The binder covers a surface of a PsbP C-terminal domain-containing protein from unclassified Elusimicrobiota, made up of an exposed strand edge, the loops at either end and a neighbouring hydrophobic patch. All structures and binding outcomes here are computed, and none has been checked by experiment.

Target sequence: MSARTSLFLLILLAPSGARAEDWLQSAENAARSAAVPGEASPEKPKPGRQVLAPASRFFLADLPSVGWRPNEEEGASGSVVRVFGPDDPSGRFRAVLSVRLVDRDSAGFQPVKRAIDAMRAADSAVARSATSVRPLRVPAGLARTFEVVETRRLPAEEGPSTPIEIHHYVAVIPHGGEAYFVVRLATARANYLDFRDDFVRFLRSLRPLGATGR

Starting binder: DEDFYEELIDRLIENGFFGDLKRVLEEQQKNRNYVVLSEDALEKLAASKGINLDDADADFVLDFIRFLLERGFTDDPEEIRRYFREFLEELRR

The binder's strand, residues 35–38, pairs with the target's V51 and A53. The start of the binder's third helix meets the target's P47–R49 loop, and its fourth helix lies across the target's R49, V51 and L60. Each trial makes several swaps in the template, the best binder so far.

Trial 1 combines V24→I, E27→R and L37→V, and the variant ranks about level with the template for predicted binding. Binder positions 24 and 27 make no lasting target contact. Strand position 37 bonds to the target's V51 through its backbone, which valine does as well as leucine. The template is unchanged.

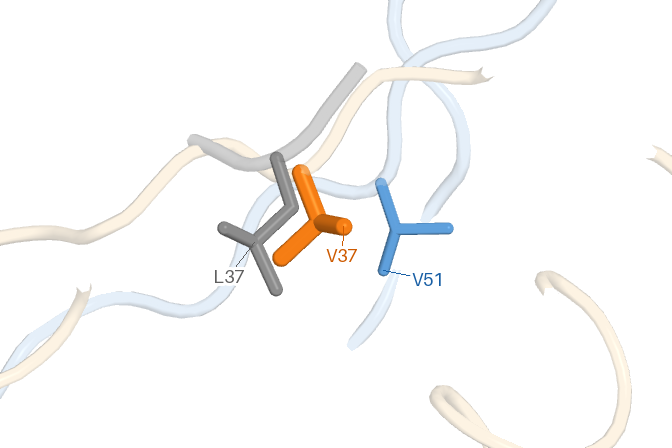
L37→V beside the target's V51, with the old side chain gray, the new one orange and target residues blue. These views use one predicted model apiece and draw its polar contacts as dashes; the text goes by what most predictions agree on, which may be fewer bonds.

In trial 2, V35→P, D40→G and R66→Y greatly loosen predicted binding, and the binder cannot be placed reliably. Proline lacks the amide hydrogen used in strand pairing, so it may disrupt the link to the target's A53, although the other swaps could also be responsible.

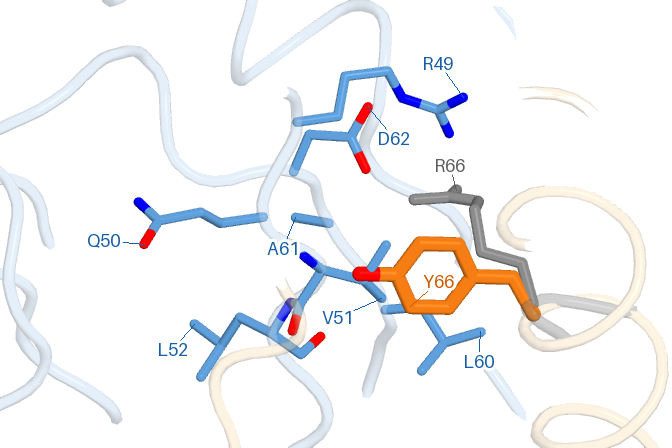
R66→Y laid onto the template's pose, near the target's R49, V51, L60 and D62.

Trial 3, with V35→W, K44→S and G72→Y, pushes predicted binding downward. Tryptophan keeps the backbone bond to the target's A53, but its side chain rests on the target's R57 instead, perhaps because it is too large for valine's place. Neither of the other new residues holds a contact.

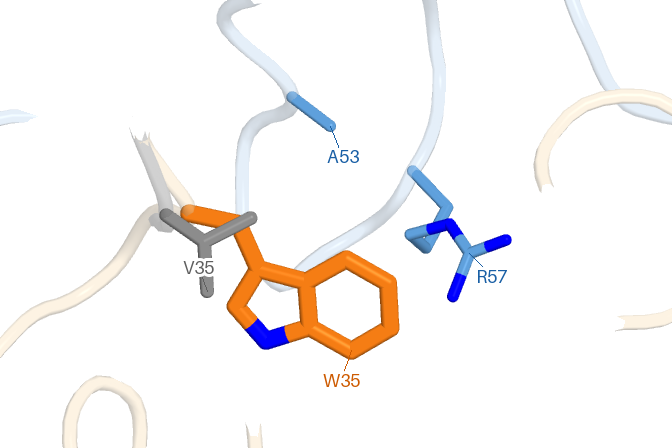
V35→W with the target's A53 and R57.

Trial 4 brings V35→I, V36→A and L62→I, and ranks far below the template for predicted binding. The binder's A36 no longer reaches the target's L63 and P70, and its I62 loses the target's V51. Backbone bonds to the target's P47 also disappear, suggesting that thinner hydrophobic packing unsettles the adjoining loop contact.

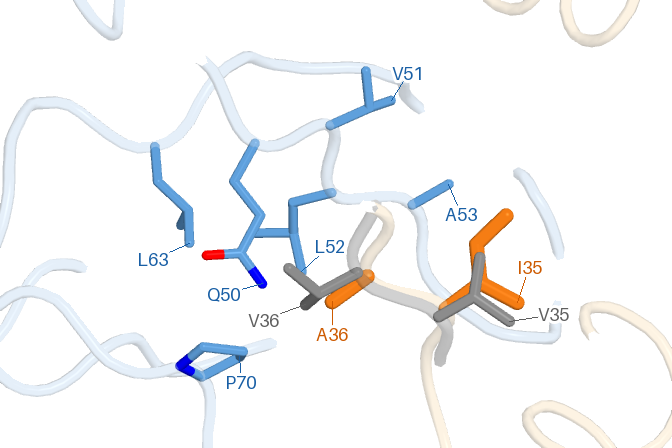
V36→A and V35→I among the target's Q50, A53, L63 and P70.

Introduced in trial 5, R32→K, E39→R and L69→V sharply weaken modelled binding. The binder's K32 keeps the salt bridge to the target's E72, and its V69 still touches the target's L60. However, binder positions 39 and 40 lose their backbone bonds to the target's P47, and the binder's D59 loses its salt bridge to R49. A positive side chain plausibly fits poorly beside this basic loop.

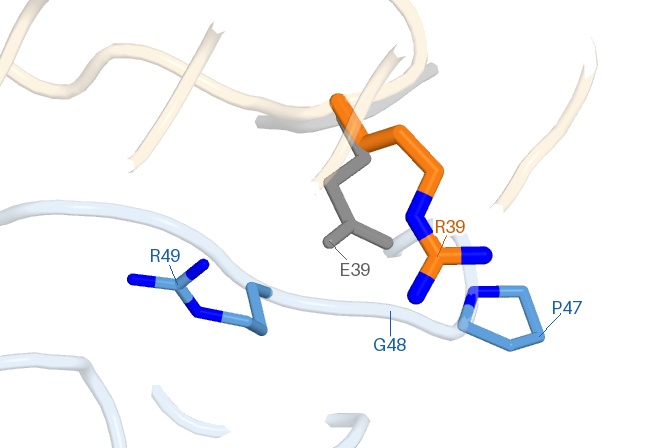
E39→R at the target's P47, G48 and R49.

In trial 6, Y34→K, R66→Y and E70→Q send predicted binding steeply downward, leaving no trustworthy placement. The swaps remove the ring lying on the target's L52 and P70 and alter the helix face over its V51 and L60. R66→Y recurs from trial 2, which makes it a suspect without isolating it.

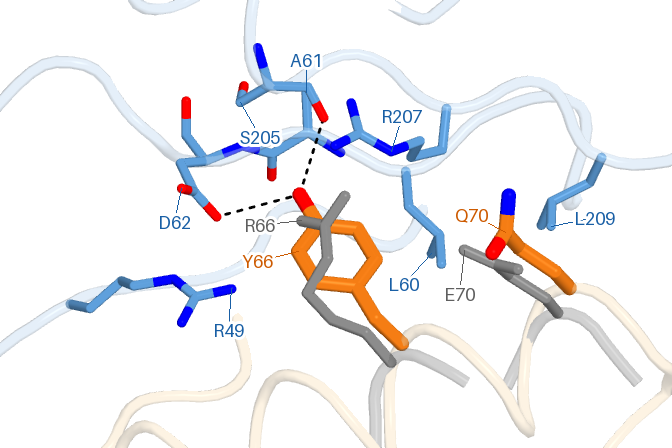
R66→Y and E70→Q near the target's L60, D62, R207 and L209.

Trial 7 tests Y34→T, E39→Y and L69→Y, which rank below the template for predicted binding. The binder's T34 still lies on the target's L52 and P70, and its Y69 spreads onto the target's A53, R57 and L209. Yet backbone bonds to the target's P47, R49 and A55 are lost, and the added packing apparently cannot compensate.

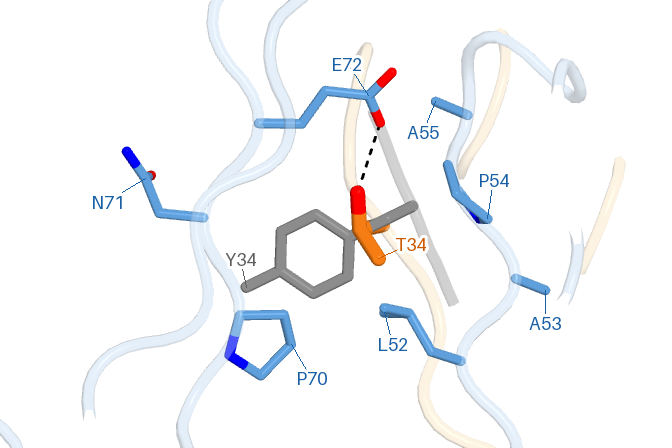
Y34→T with the target's L52, P54, P70 and E72.

With Y34→F, S38→Y and R71→K, trial 8 loosens predicted binding. Phenylalanine preserves the old ring's contacts, while the binder's Y38 leaves the target's P47 for K46 and Q50. The binder's E39 loses its bond to P47, and its V36 loses the target's L63, possibly because the bulk between them is hard to accommodate.

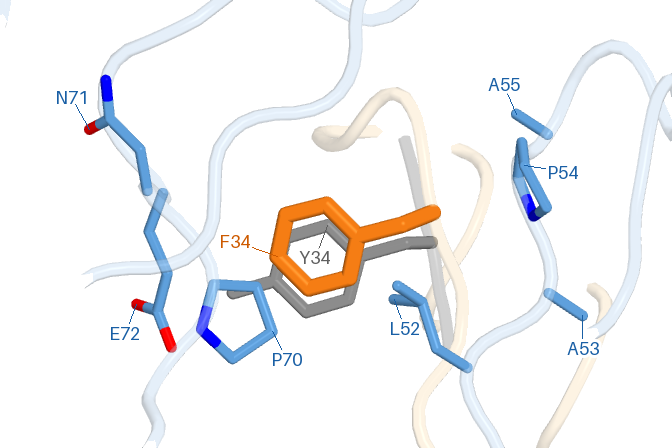
Y34→F with the target's L52, P70, N71 and E72.

In trial 9, V35→I, L37→F and D59→E move expected binding downward. Strand pairing survives and the binder's F37 adds packing on the target's V51, but its V36 trades the target's L63 for L52. The binder's E59 only grazes the target's R49, so aspartate's shorter reach may suit that salt bridge better.

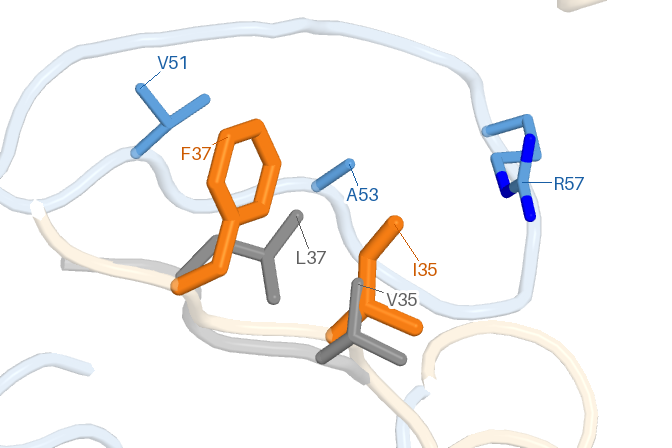
V35→I and L37→F along the target's V51 and A53.

Trial 10 joins N33→I, V35→F and L62→Q, and falls far behind the template in predicted binding. The binder's I33 gives up hydrogen bonds to the target's A55 and A76, while its F35 retains valine's contacts. The binder's Q62 gains a bond to the target's R49 backbone but sets a polar group against V51, a likely cost.

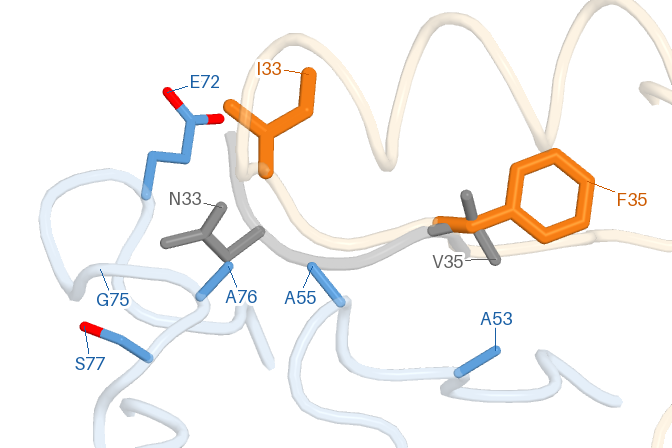
N33→I and V35→F near the target's A53, A55, G75 and A76.

In trial 11, R23→K, K44→E and D63→S leave predicted binding about the same. Binder positions 23 and 44 make no steady contact. Serine at 63 replaces a salt bridge to the target's R49 with a hydrogen bond, so that charge seems dispensable. The starting design remains the template.

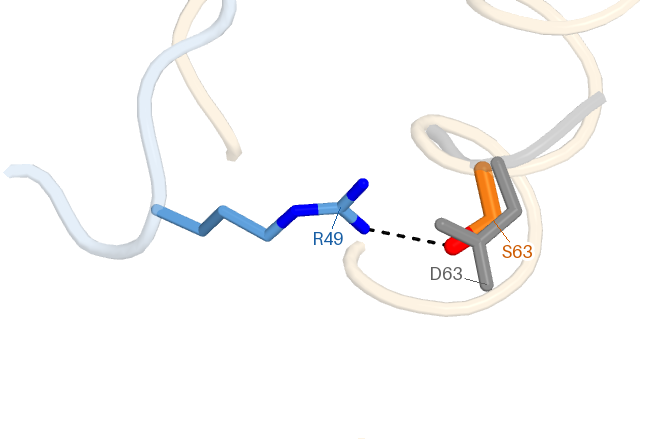
D63→S beside the target's R49.

Trial 12, carrying Y34→E, V35→M and R66→H, drives predicted binding downward. The binder shifts: its E34 comes away from the target, and its M35 takes over the patch around the target's L52 and P70. Backbone bonds to the target's A55 and P47 are lost. A charged residue probably cannot replace the ring on this largely nonpolar surface.

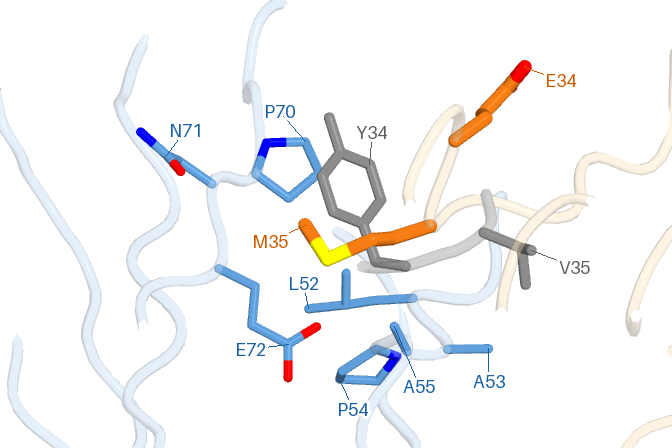
V35→M and Y34→E by the target's L52, P54, P70 and E72.

Trial 13 applies V35→L, S38→D and E70→K, and ranks far lower than the template for predicted binding, with no dependable position for the binder. Lysine at 70 might be repelled by the target's nearby R207, but there are no reliable contacts to explain the result.

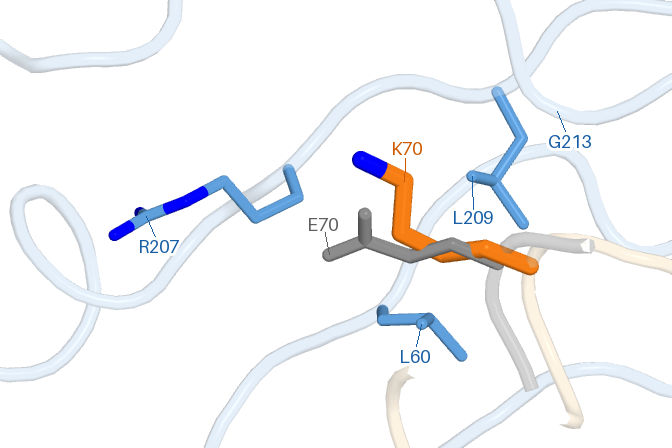
E70→K near the target's L60, R207 and L209.

Built into the template in trial 14, L37→V, E39→K and L69→E weaken predicted binding. The binder's E69 gains a salt bridge to the target's R57, but its K39 loses the bond to the target's P47, as arginine and tyrosine did. Glutamate thus appears preferable at 39, although each of these variants also changes position 69.

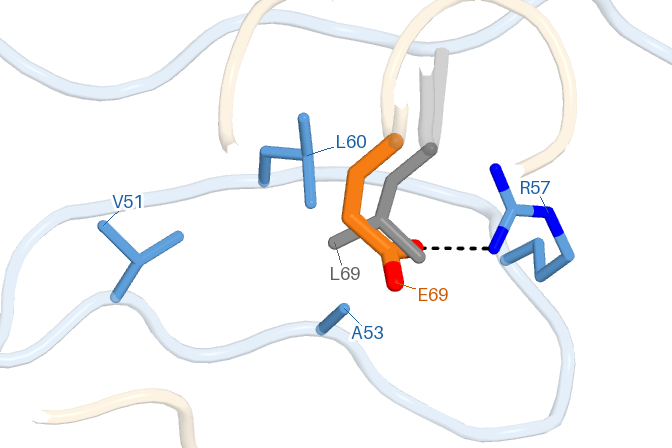
L69→E with the target's R57 and L60.

In trial 15, R23→K, L37→V and D63→S push predicted binding upward, and the variant becomes the template. The binder's V37 keeps its backbone bond to the target's V51, and its S63 hydrogen-bonds to R49. Valine favors strands, which may help, but each swap has already appeared in a neutral trial and the contacts do not explain the gain.

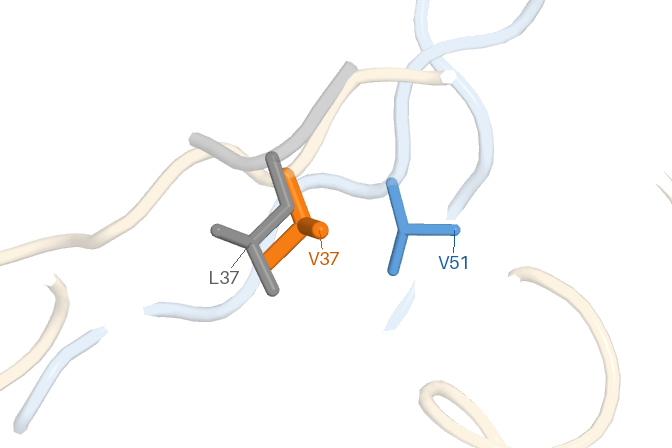
L37→V next to the target's V51.

Trial 16 adds E27→R, N33→G and R66→A, which rank above the new template for predicted binding and are carried forward. Alanine at 66 still touches the target's V51. It gives up a salt bridge to the target's D62 and a bond to S205, but removes a positive charge from beside R49 and R207. Since tyrosine and histidine here belonged to poorer variants, small size may matter too. The binder's G33 releases the backbone bond to the target's A55, while its Y34 gains P54 and its V35 loses side-chain contact with A53. No swap can be credited alone.

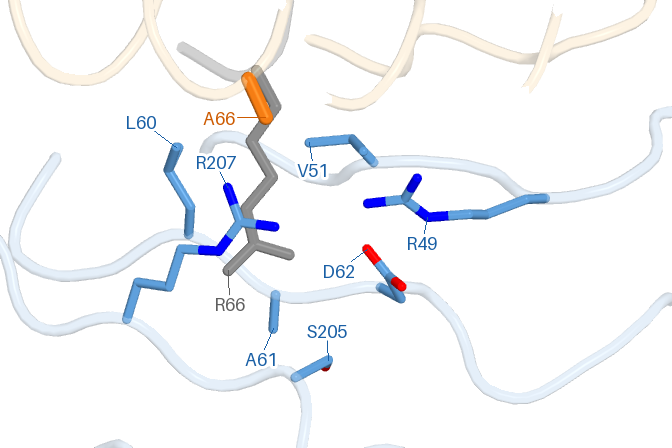
R66→A among the target's R49, V51, D62 and R207.

This variant is the best overall, with predicted binding far above the start and a confidently modelled interface. It carries R23→K, E27→R, N33→G, L37→V, D63→S and R66→A.

Final binder: DEDFYEELIDRLIENGFFGDLKKVLERQQKNRGYVVVSEDALEKLAASKGINLDDADADFVLSFIAFLLERGFTDDPEEIRRYFREFLEELRR

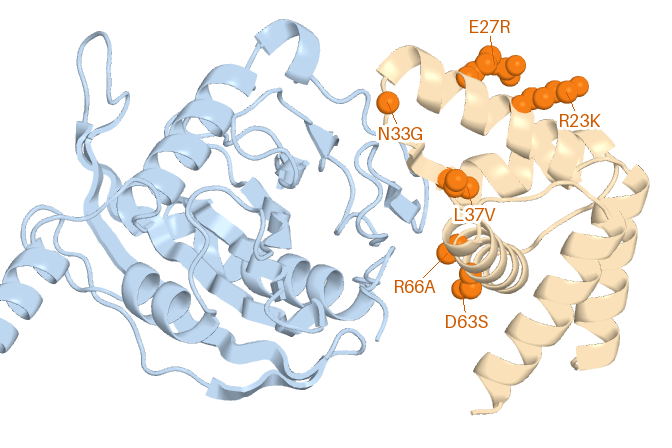
The whole final complex, with the target pale blue, the binder pale orange and side chains that differ from the start as orange spheres.

The predictions favor a binder that pairs with the target's V51 and A53 through valines at 35 and 37, with Y34 and V36 covering the target's L52, P54, L63 and P70. They favor a small S38, followed by acidic E39 and D40 whose backbones grip the target's P47–R49 loop. On the fourth helix, they favor D59 and a small polar residue at 63 facing the target's R49, nonpolar L62, A66 and L69 over its V51 and L60, and E70 paired with its R207. Because the swaps came in groups, the cautions are inferences: avoid proline or larger residues at 35, shrinking 36, charge at 34, bulk at 38 or 66, and positive side chains facing the target's R49 and R207.